# A minibinder against a bacterial dihydrolipoyllysine-residue succinyltransferase

The target comes from the dihydrolipoyllysine-residue succinyltransferase component of a bacterial 2-oxoglutarate dehydrogenase complex. The site spans several strands and the neighbouring loops, and mixes hydrophobic side chains with charged ones.

Target sequence: MKKMIKMPKLSANMEMGVLVAWNKQPGETIEKGEVIFEVETDKVVIEIESMVNGTLEEVFFEEGDEVGINEVVAVLECGEQDGENG

Starting minibinder, 92 residues: RYKEIALKNFPSVSEKDIDEIAYFLVDVLEKYGLGEPYDPTDVPLETQEEIVNETMKFVKKKGFSKKQLKDIEDIIYIMHYFLVLSGLDLNN

The two are predicted to dock like this:
Amino acid sequence: MKKMIKMPKLSANMEMGVLVAWNKQPGETIEKGEVIFEVETDKVVIEIESMVNGTLEEVFFEEGDEVGINEVVAVLECGEQDGENG
Amino acid sequence: RYKEIALKNFPSVSEKDIDEIAYFLVDVLEKYGLGEPYDPTDVPLETQEEIVNETMKFVKKKGFSKKQLKDIEDIIYIMHYFLVLSGLDLNN
């Protein structure tokens, strides 16, 4: 089962956030509550945590990219370990 | 989590006020039937804005300055994100 991770709205006037760090790379296993990436708003840096256990399957942006609200940033494969033998 | 972020980045708003605002937000979320963990990006932005605005109605009764109210609105977006991930656990 796939979970799309989207850019959340983290301030009232936010139209986009800057992806400032990837804390996980494609193929890595992610546990619920682990930080996947970090977003800079105009005021703060927020660590985006996974809601599920899974594997980081795909990413769509690089560090330094501006990402619009609700754009898909990453895809997780939930409940499976697809990164095995990568 | 949201409390640490809010205190560090929005010093015009006290910890006591942040705690009270979080209780207002939980009240609003329960009214919308959002008491279980969910990804806030799965909710329409319009609904998120309604939740924030409803919470702000309670906040505006507290006599905050314009600067404080703007900061509080941003704090509420951050609170919403962290609270709904944990199913309204105010100890996060």

On the target, a loop running from Pro8 through Lys9, Leu10 and Ser11 to Ala12 lies beside a hydrophobic stretch made of Val44, Ile46, Ile48 and Met51. Around them are Lys3, Lys6, Lys43 and Glu49. The binder lays helix 4 across this surface, with further contacts from helices 1 and 3 and from its loops. All the structures and binding effects described here are predicted by computation, and none has been measured. Each mutant is compared with the baseline, meaning the best design up to that point.

## The binder's periphery

The first mutant, Y38K, has higher predicted affinity than the starting design and becomes the baseline. Binder position 38 lies in the loop before helix 3, and both tyrosine and lysine only graze the target's Met51. The new contact appears a little further along, where binder Thr41 gains a backbone hydrogen bond to target Lys6. The benefit may therefore be indirect, with the loop settling better against the target's strand.

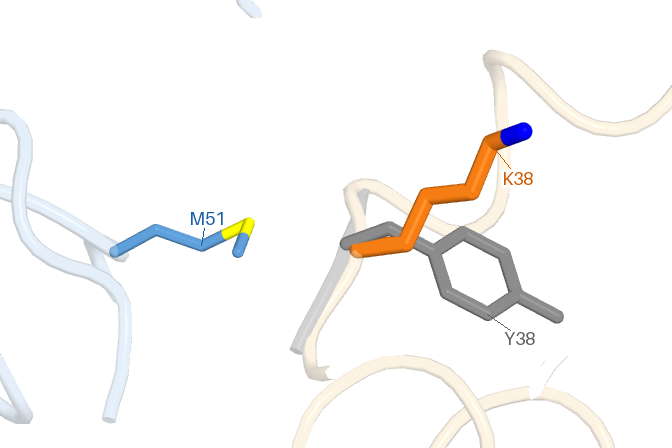
Y38K beside target Met51, with the old side chain in gray, the new one in orange and the target in blue. Only one of the repeated predictions is pictured each time, with dashes for its possible hydrogen bonds; some don't hold up in repeat predictions, and the text doesn't count them.

K66E leaves predicted affinity about the same, so the baseline keeps Lys66. This helix 4 position makes no lasting contact with the target as either lysine or glutamate, which is probably why even a charge reversal goes unnoticed.

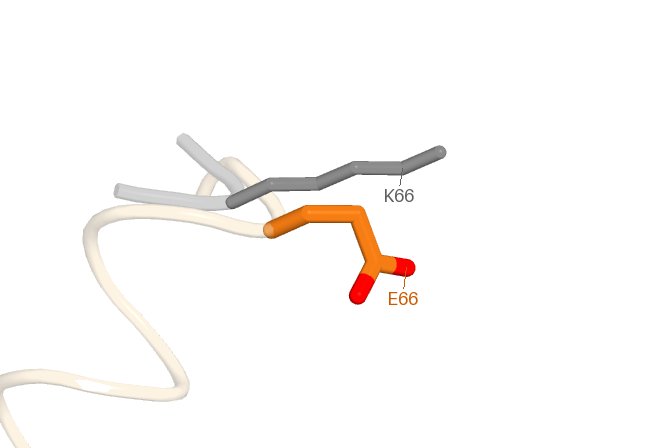
The K66E change, with no target residue near enough to draw.

With L88G, predicted affinity is again essentially unchanged, and the change is dropped. Binder Leu88 sits in the loop after helix 4 without engaging the target, and glycine does not engage it either. Removing the side chain apparently takes nothing from the interface.

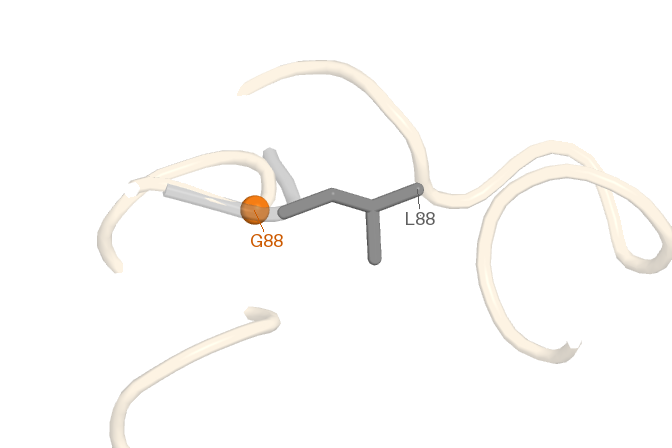
The L88G change, with no target residue within drawing range.

## Around the target's Lys9 to Ala12 loop and Lys43

F10V+D74T lowers predicted affinity and is not kept. In the baseline, binder Phe10, in the loop after helix 1, rests against target Lys43 and Val44, and the smaller valine loses that contact. On helix 4, Asp74 forms a hydrogen bond to the backbone of target Ala12 and a salt bridge with Lys43. Threonine exchanges these for contact with Ser11 and a hydrogen bond to the target's Asp42, while binder Ile78 picks up target Val44. The new contacts seem not to repay the lost ones, but the cost cannot be assigned to either change alone.

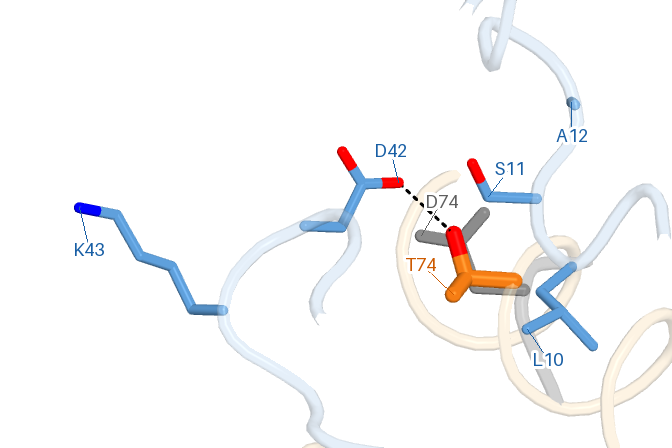
D74T with target Leu10, Ser11, Ala12, Asp42 and Lys43.

For E49P, predicted affinity is far lower, and the baseline stands. The binder's Glu49, on helix 3, pairs with target Lys9 in the starting design, but it has no persistent contact in the current baseline, and neither does proline. The losses come in the preceding loop: binder Asp39 gives up its salt bridge to target Lys3, and Thr41 leaves target Lys6, its backbone hydrogen bond moving to Lys3. Proline lacks the amide hydrogen that a helix relies on, so a reasonable inference is that it distorts helix 3 and shifts the loop along the target's strand.

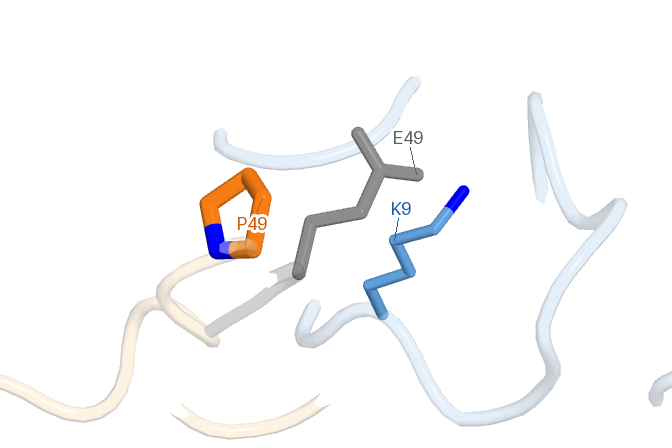
The binder's E49P change near target Lys9.

## The amino terminus and the target's Glu49 and Met51 edge

R1S gives higher predicted affinity and is carried forward with Y38K. Binder Arg1 forms a salt bridge with the target's Glu49, whereas serine has no regular partner. The salt bridge between binder Asp74 and target Lys43 disappears as well. These contacts do not explain the gain, though they suggest that neither ion pair is essential. Exposed salt bridges often contribute little, because water solvates the separated charges well.

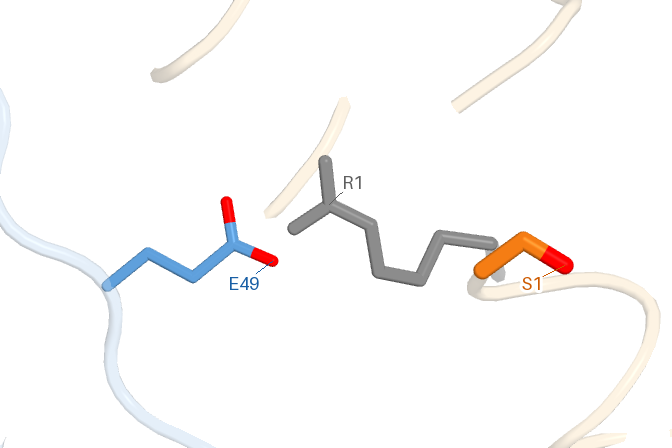
R1S and the target's Glu49.

Predicted affinity holds level with E4K, which is set aside. Position 4, on binder helix 1, stays out of sustained contact with either side chain, and the target seems indifferent to its charge.

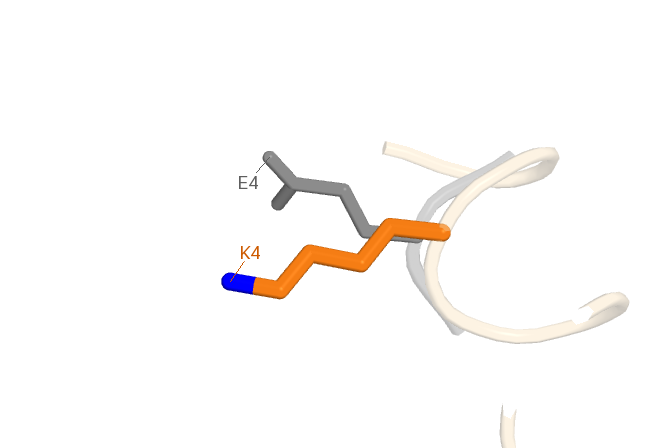
The E4K change, with no target residue close enough to show.

The double mutant A6V+L85Q has higher predicted affinity, and both changes join the baseline. Position 6 on helix 1 is off the interface as alanine and as valine. At position 85 on helix 4, glutamine lies against target Met51 just as leucine does. Valine might improve the binder's internal packing, or glutamine might suit a partly exposed edge, keeping its methylenes against methionine while offering an amide to water. The contacts do not decide between these ideas, and neither change is tested alone.

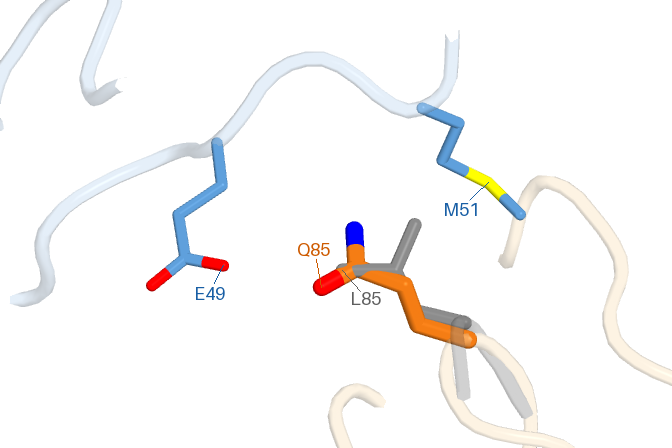
L85Q with target Glu49 and Met51.

## The central face of helix 4

D74N makes no appreciable difference to predicted affinity, so Asp74 stays. Asparagine preserves the hydrogen bond to the backbone of target Ala12, although the contact with Ser11 fades. A negative charge thus appears unnecessary at this binder position in the present baseline. The earlier threonine mutant lacks the Ala12 bond, which is consistent with that bond being useful, but it also lacks Phe10.

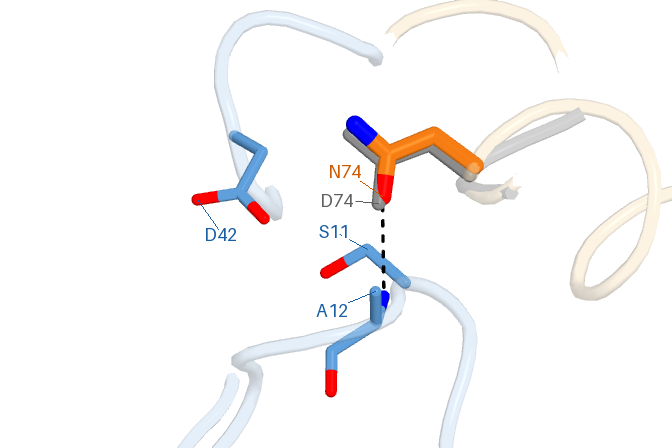
D74N with the target's Ser11, Ala12 and Asp42.

Y77W also has about the same predicted affinity as the baseline and is not adopted. Binder Tyr77 lies along the target loop from Lys9 to Ala12, and tryptophan covers the same residues. Meanwhile binder Gln48 loses its hydrogen bond to the Lys9 backbone. There seems to be room for a larger ring, but no net reward for it.

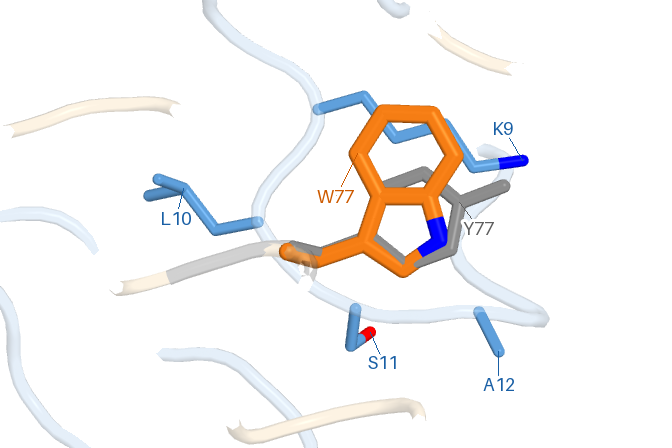
Y77W against target Lys9, Leu10, Ser11 and Ala12.

Predicted affinity is lower with Y81R, and the tyrosine is retained. Binder Tyr81 nestles against target Pro8, Leu10 and Ile48, a nonpolar patch well suited to an aromatic ring. Arginine still reaches Leu10 and Ile48 but loses Pro8. Elsewhere, binder Asp42 loses a salt bridge to target Lys6 and Phe82 comes off target Ile46, while Leu45 gains contact with target Asn70. Most likely a flexible, charged side chain fits this patch less well than the ring, and its neighbours feel the disturbance.

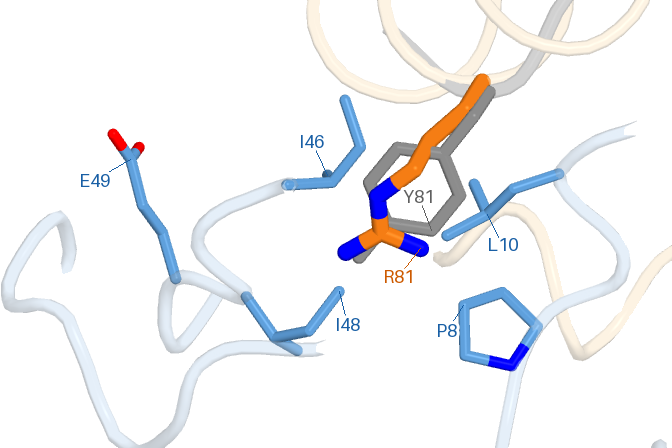
Y81R among target Pro8, Leu10, Ile46, Ile48 and Glu49.

I78A lowers predicted affinity too, and is discarded. One helical turn from Tyr81, binder Ile78 presses against target Ile46, while alanine only brushes Leu10 and Ile46. The simplest reading is that the shorter side chain leaves hydrophobic surface poorly covered in the middle of the interface.

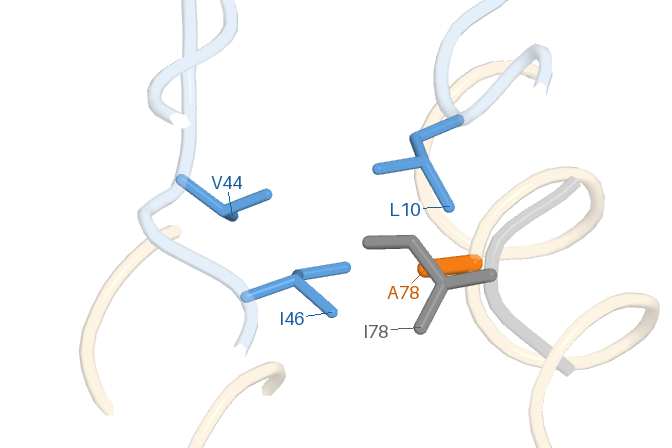
I78A with target Leu10, Val44 and Ile46.

## The flanks at target Val44 to Glu47 and Lys3 to Ala12

With N9F, predicted affinity hardly moves, and the baseline keeps Asn9. This helix 1 residue touches target Val44, and phenylalanine does the same without finding another partner. Extra hydrophobic bulk appears to offer little at this edge.

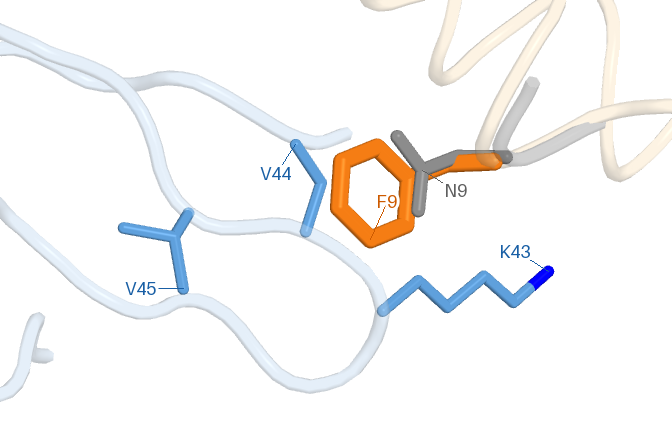
N9F beside target Lys43, Val44 and Val45.

D39Q+Y77I comes out level with the baseline in predicted affinity, and neither change is kept. In the binder's loop, Gln39 contacts target Met51 in place of the packing and salt bridge that Asp39 makes with Lys3. Ile77 holds on to target Leu10, Ser11 and Ala12 but not Lys9. Also gone are the Thr41 backbone hydrogen bond and the binder's Asp42 salt bridge, both to target Lys6, and the Gln48 hydrogen bond to target Lys9.

So many losses make the neutral outcome hard to explain from contacts. It suggests that position 77 need not be aromatic and that these polar links are negotiable, although one change could be compensating for the other. It also implies that losing the Lys3 and Lys6 contacts is not the whole explanation for E49P.

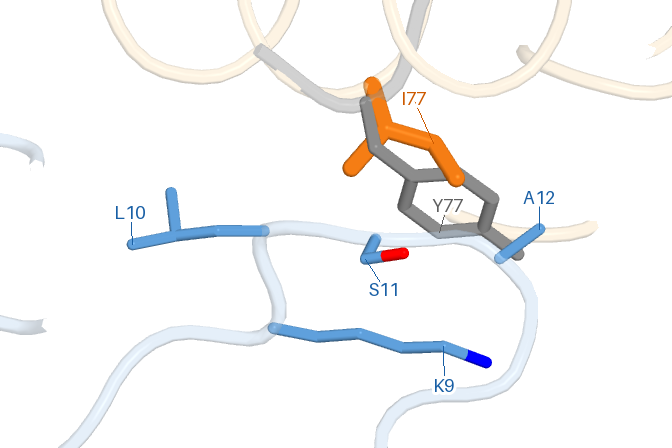
Y77I along target Lys9, Leu10, Ser11 and Ala12.

I5R yields no real shift in predicted affinity and is left behind. In this baseline, Ile5 on binder helix 1 has only glancing contact with target Val44 and Ile46. Arginine instead forms a salt bridge with target Glu47. That attraction may do no more than pay for desolvating and ordering a long, charged side chain.

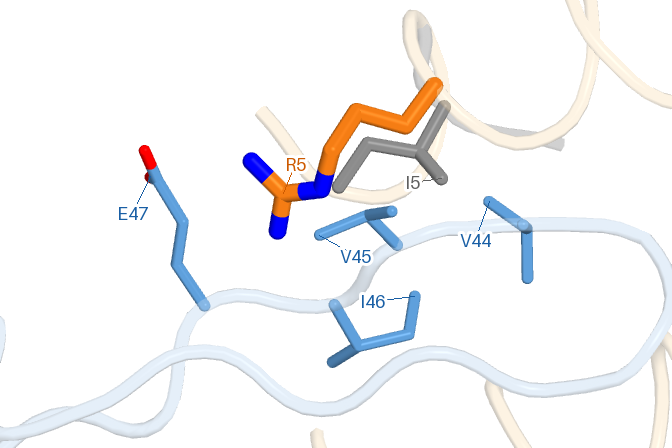
I5R with target Val44, Val45, Ile46 and Glu47.

Predicted affinity is similarly unaffected by F82S, so Phe82 remains. This helix 4 ring leans on target Ile46, and serine gives up the contact. Compare Ile78, which meets the same target residue but cannot be trimmed to alanine without a predicted cost. Phe82 is presumably the more peripheral of the two.

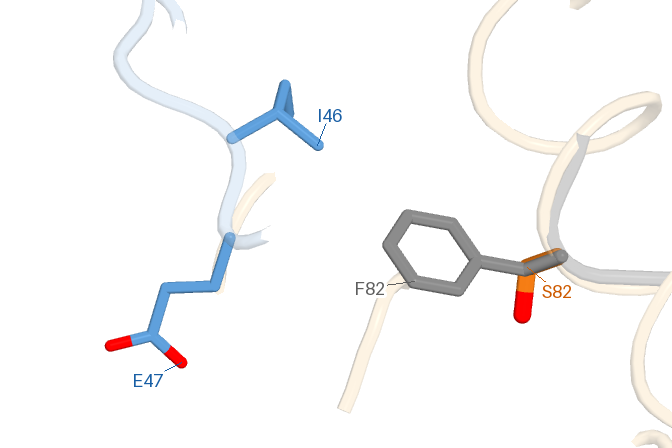
F82S near target Ile46 and Glu47.

Q48M+Y77K has far lower predicted affinity and is not carried forward. On binder helix 3, methionine lies against target Lys9 but cannot reproduce glutamine's hydrogen bond to its backbone. Lys77 keeps contact with target Ser11 and Ala12, loses Leu10, and brings its positive charge close to Lys9. A salt bridge gained between the binder's Glu49 and Lys9 does not rescue the mutant.

The Gln48 hydrogen bond is also missing from the neutral mutants carrying Trp77 and Ile77, so suspicion falls on charge repulsion and the loss of Leu10 contact at position 77. That remains an inference, since neither change is tried separately.

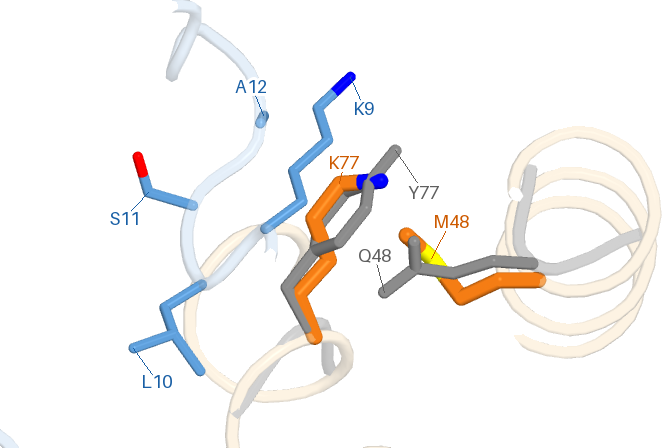
Q48M+Y77K with target Lys9, Leu10, Ser11 and Ala12.

## The interface as a whole

The best design carries R1S+A6V+Y38K+L85Q. Its predicted affinity is far higher than that of the starting design, and its interface is modelled with confidence.

Final sequence: SYKEIVLKNFPSVSEKDIDEIAYFLVDVLEKYGLGEPKDPTDVPLETQEEIVNETMKFVKKKGFSKKQLKDIEDIIYIMHYFLVQSGLDLNN

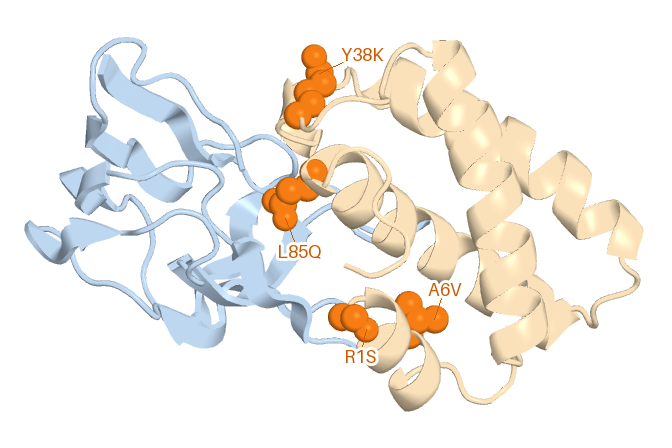
The final complex, with the target in pale blue, the binder in pale orange and the side chains changed by R1S+A6V+Y38K+L85Q as orange spheres.

The predictions favor a binder whose helix 4 covers the target's Pro8, Leu10, Ile46 and Ile48 with substantial, uncharged side chains. That means an aromatic ring over arginine at binder position 81 and a bulky aliphatic residue over alanine at 78. At 77, tyrosine, tryptophan and, in a double mutant, isoleucine all serve, and all reach target Leu10. Position 74 accepts aspartate or asparagine, each bonding to the backbone of target Ala12, and keeping this bond together with binder Phe10 against target Val44 is the safer choice.

Around that centre, the predictions favor an unbroken helix 3 and a preceding loop that lies along the target's Lys3 and Lys6. The gains come at the binder's margins, from Ser1, Lys38 and the pairing of Val6 with Gln85, none of which adds a direct contact of its own. An extra salt bridge or aromatic ring on helix 1 brings no predicted benefit. The things to avoid are proline at binder position 49, a cavity at 78, arginine at 81 and, probably, a positive charge at 77 beside the target's Lys9.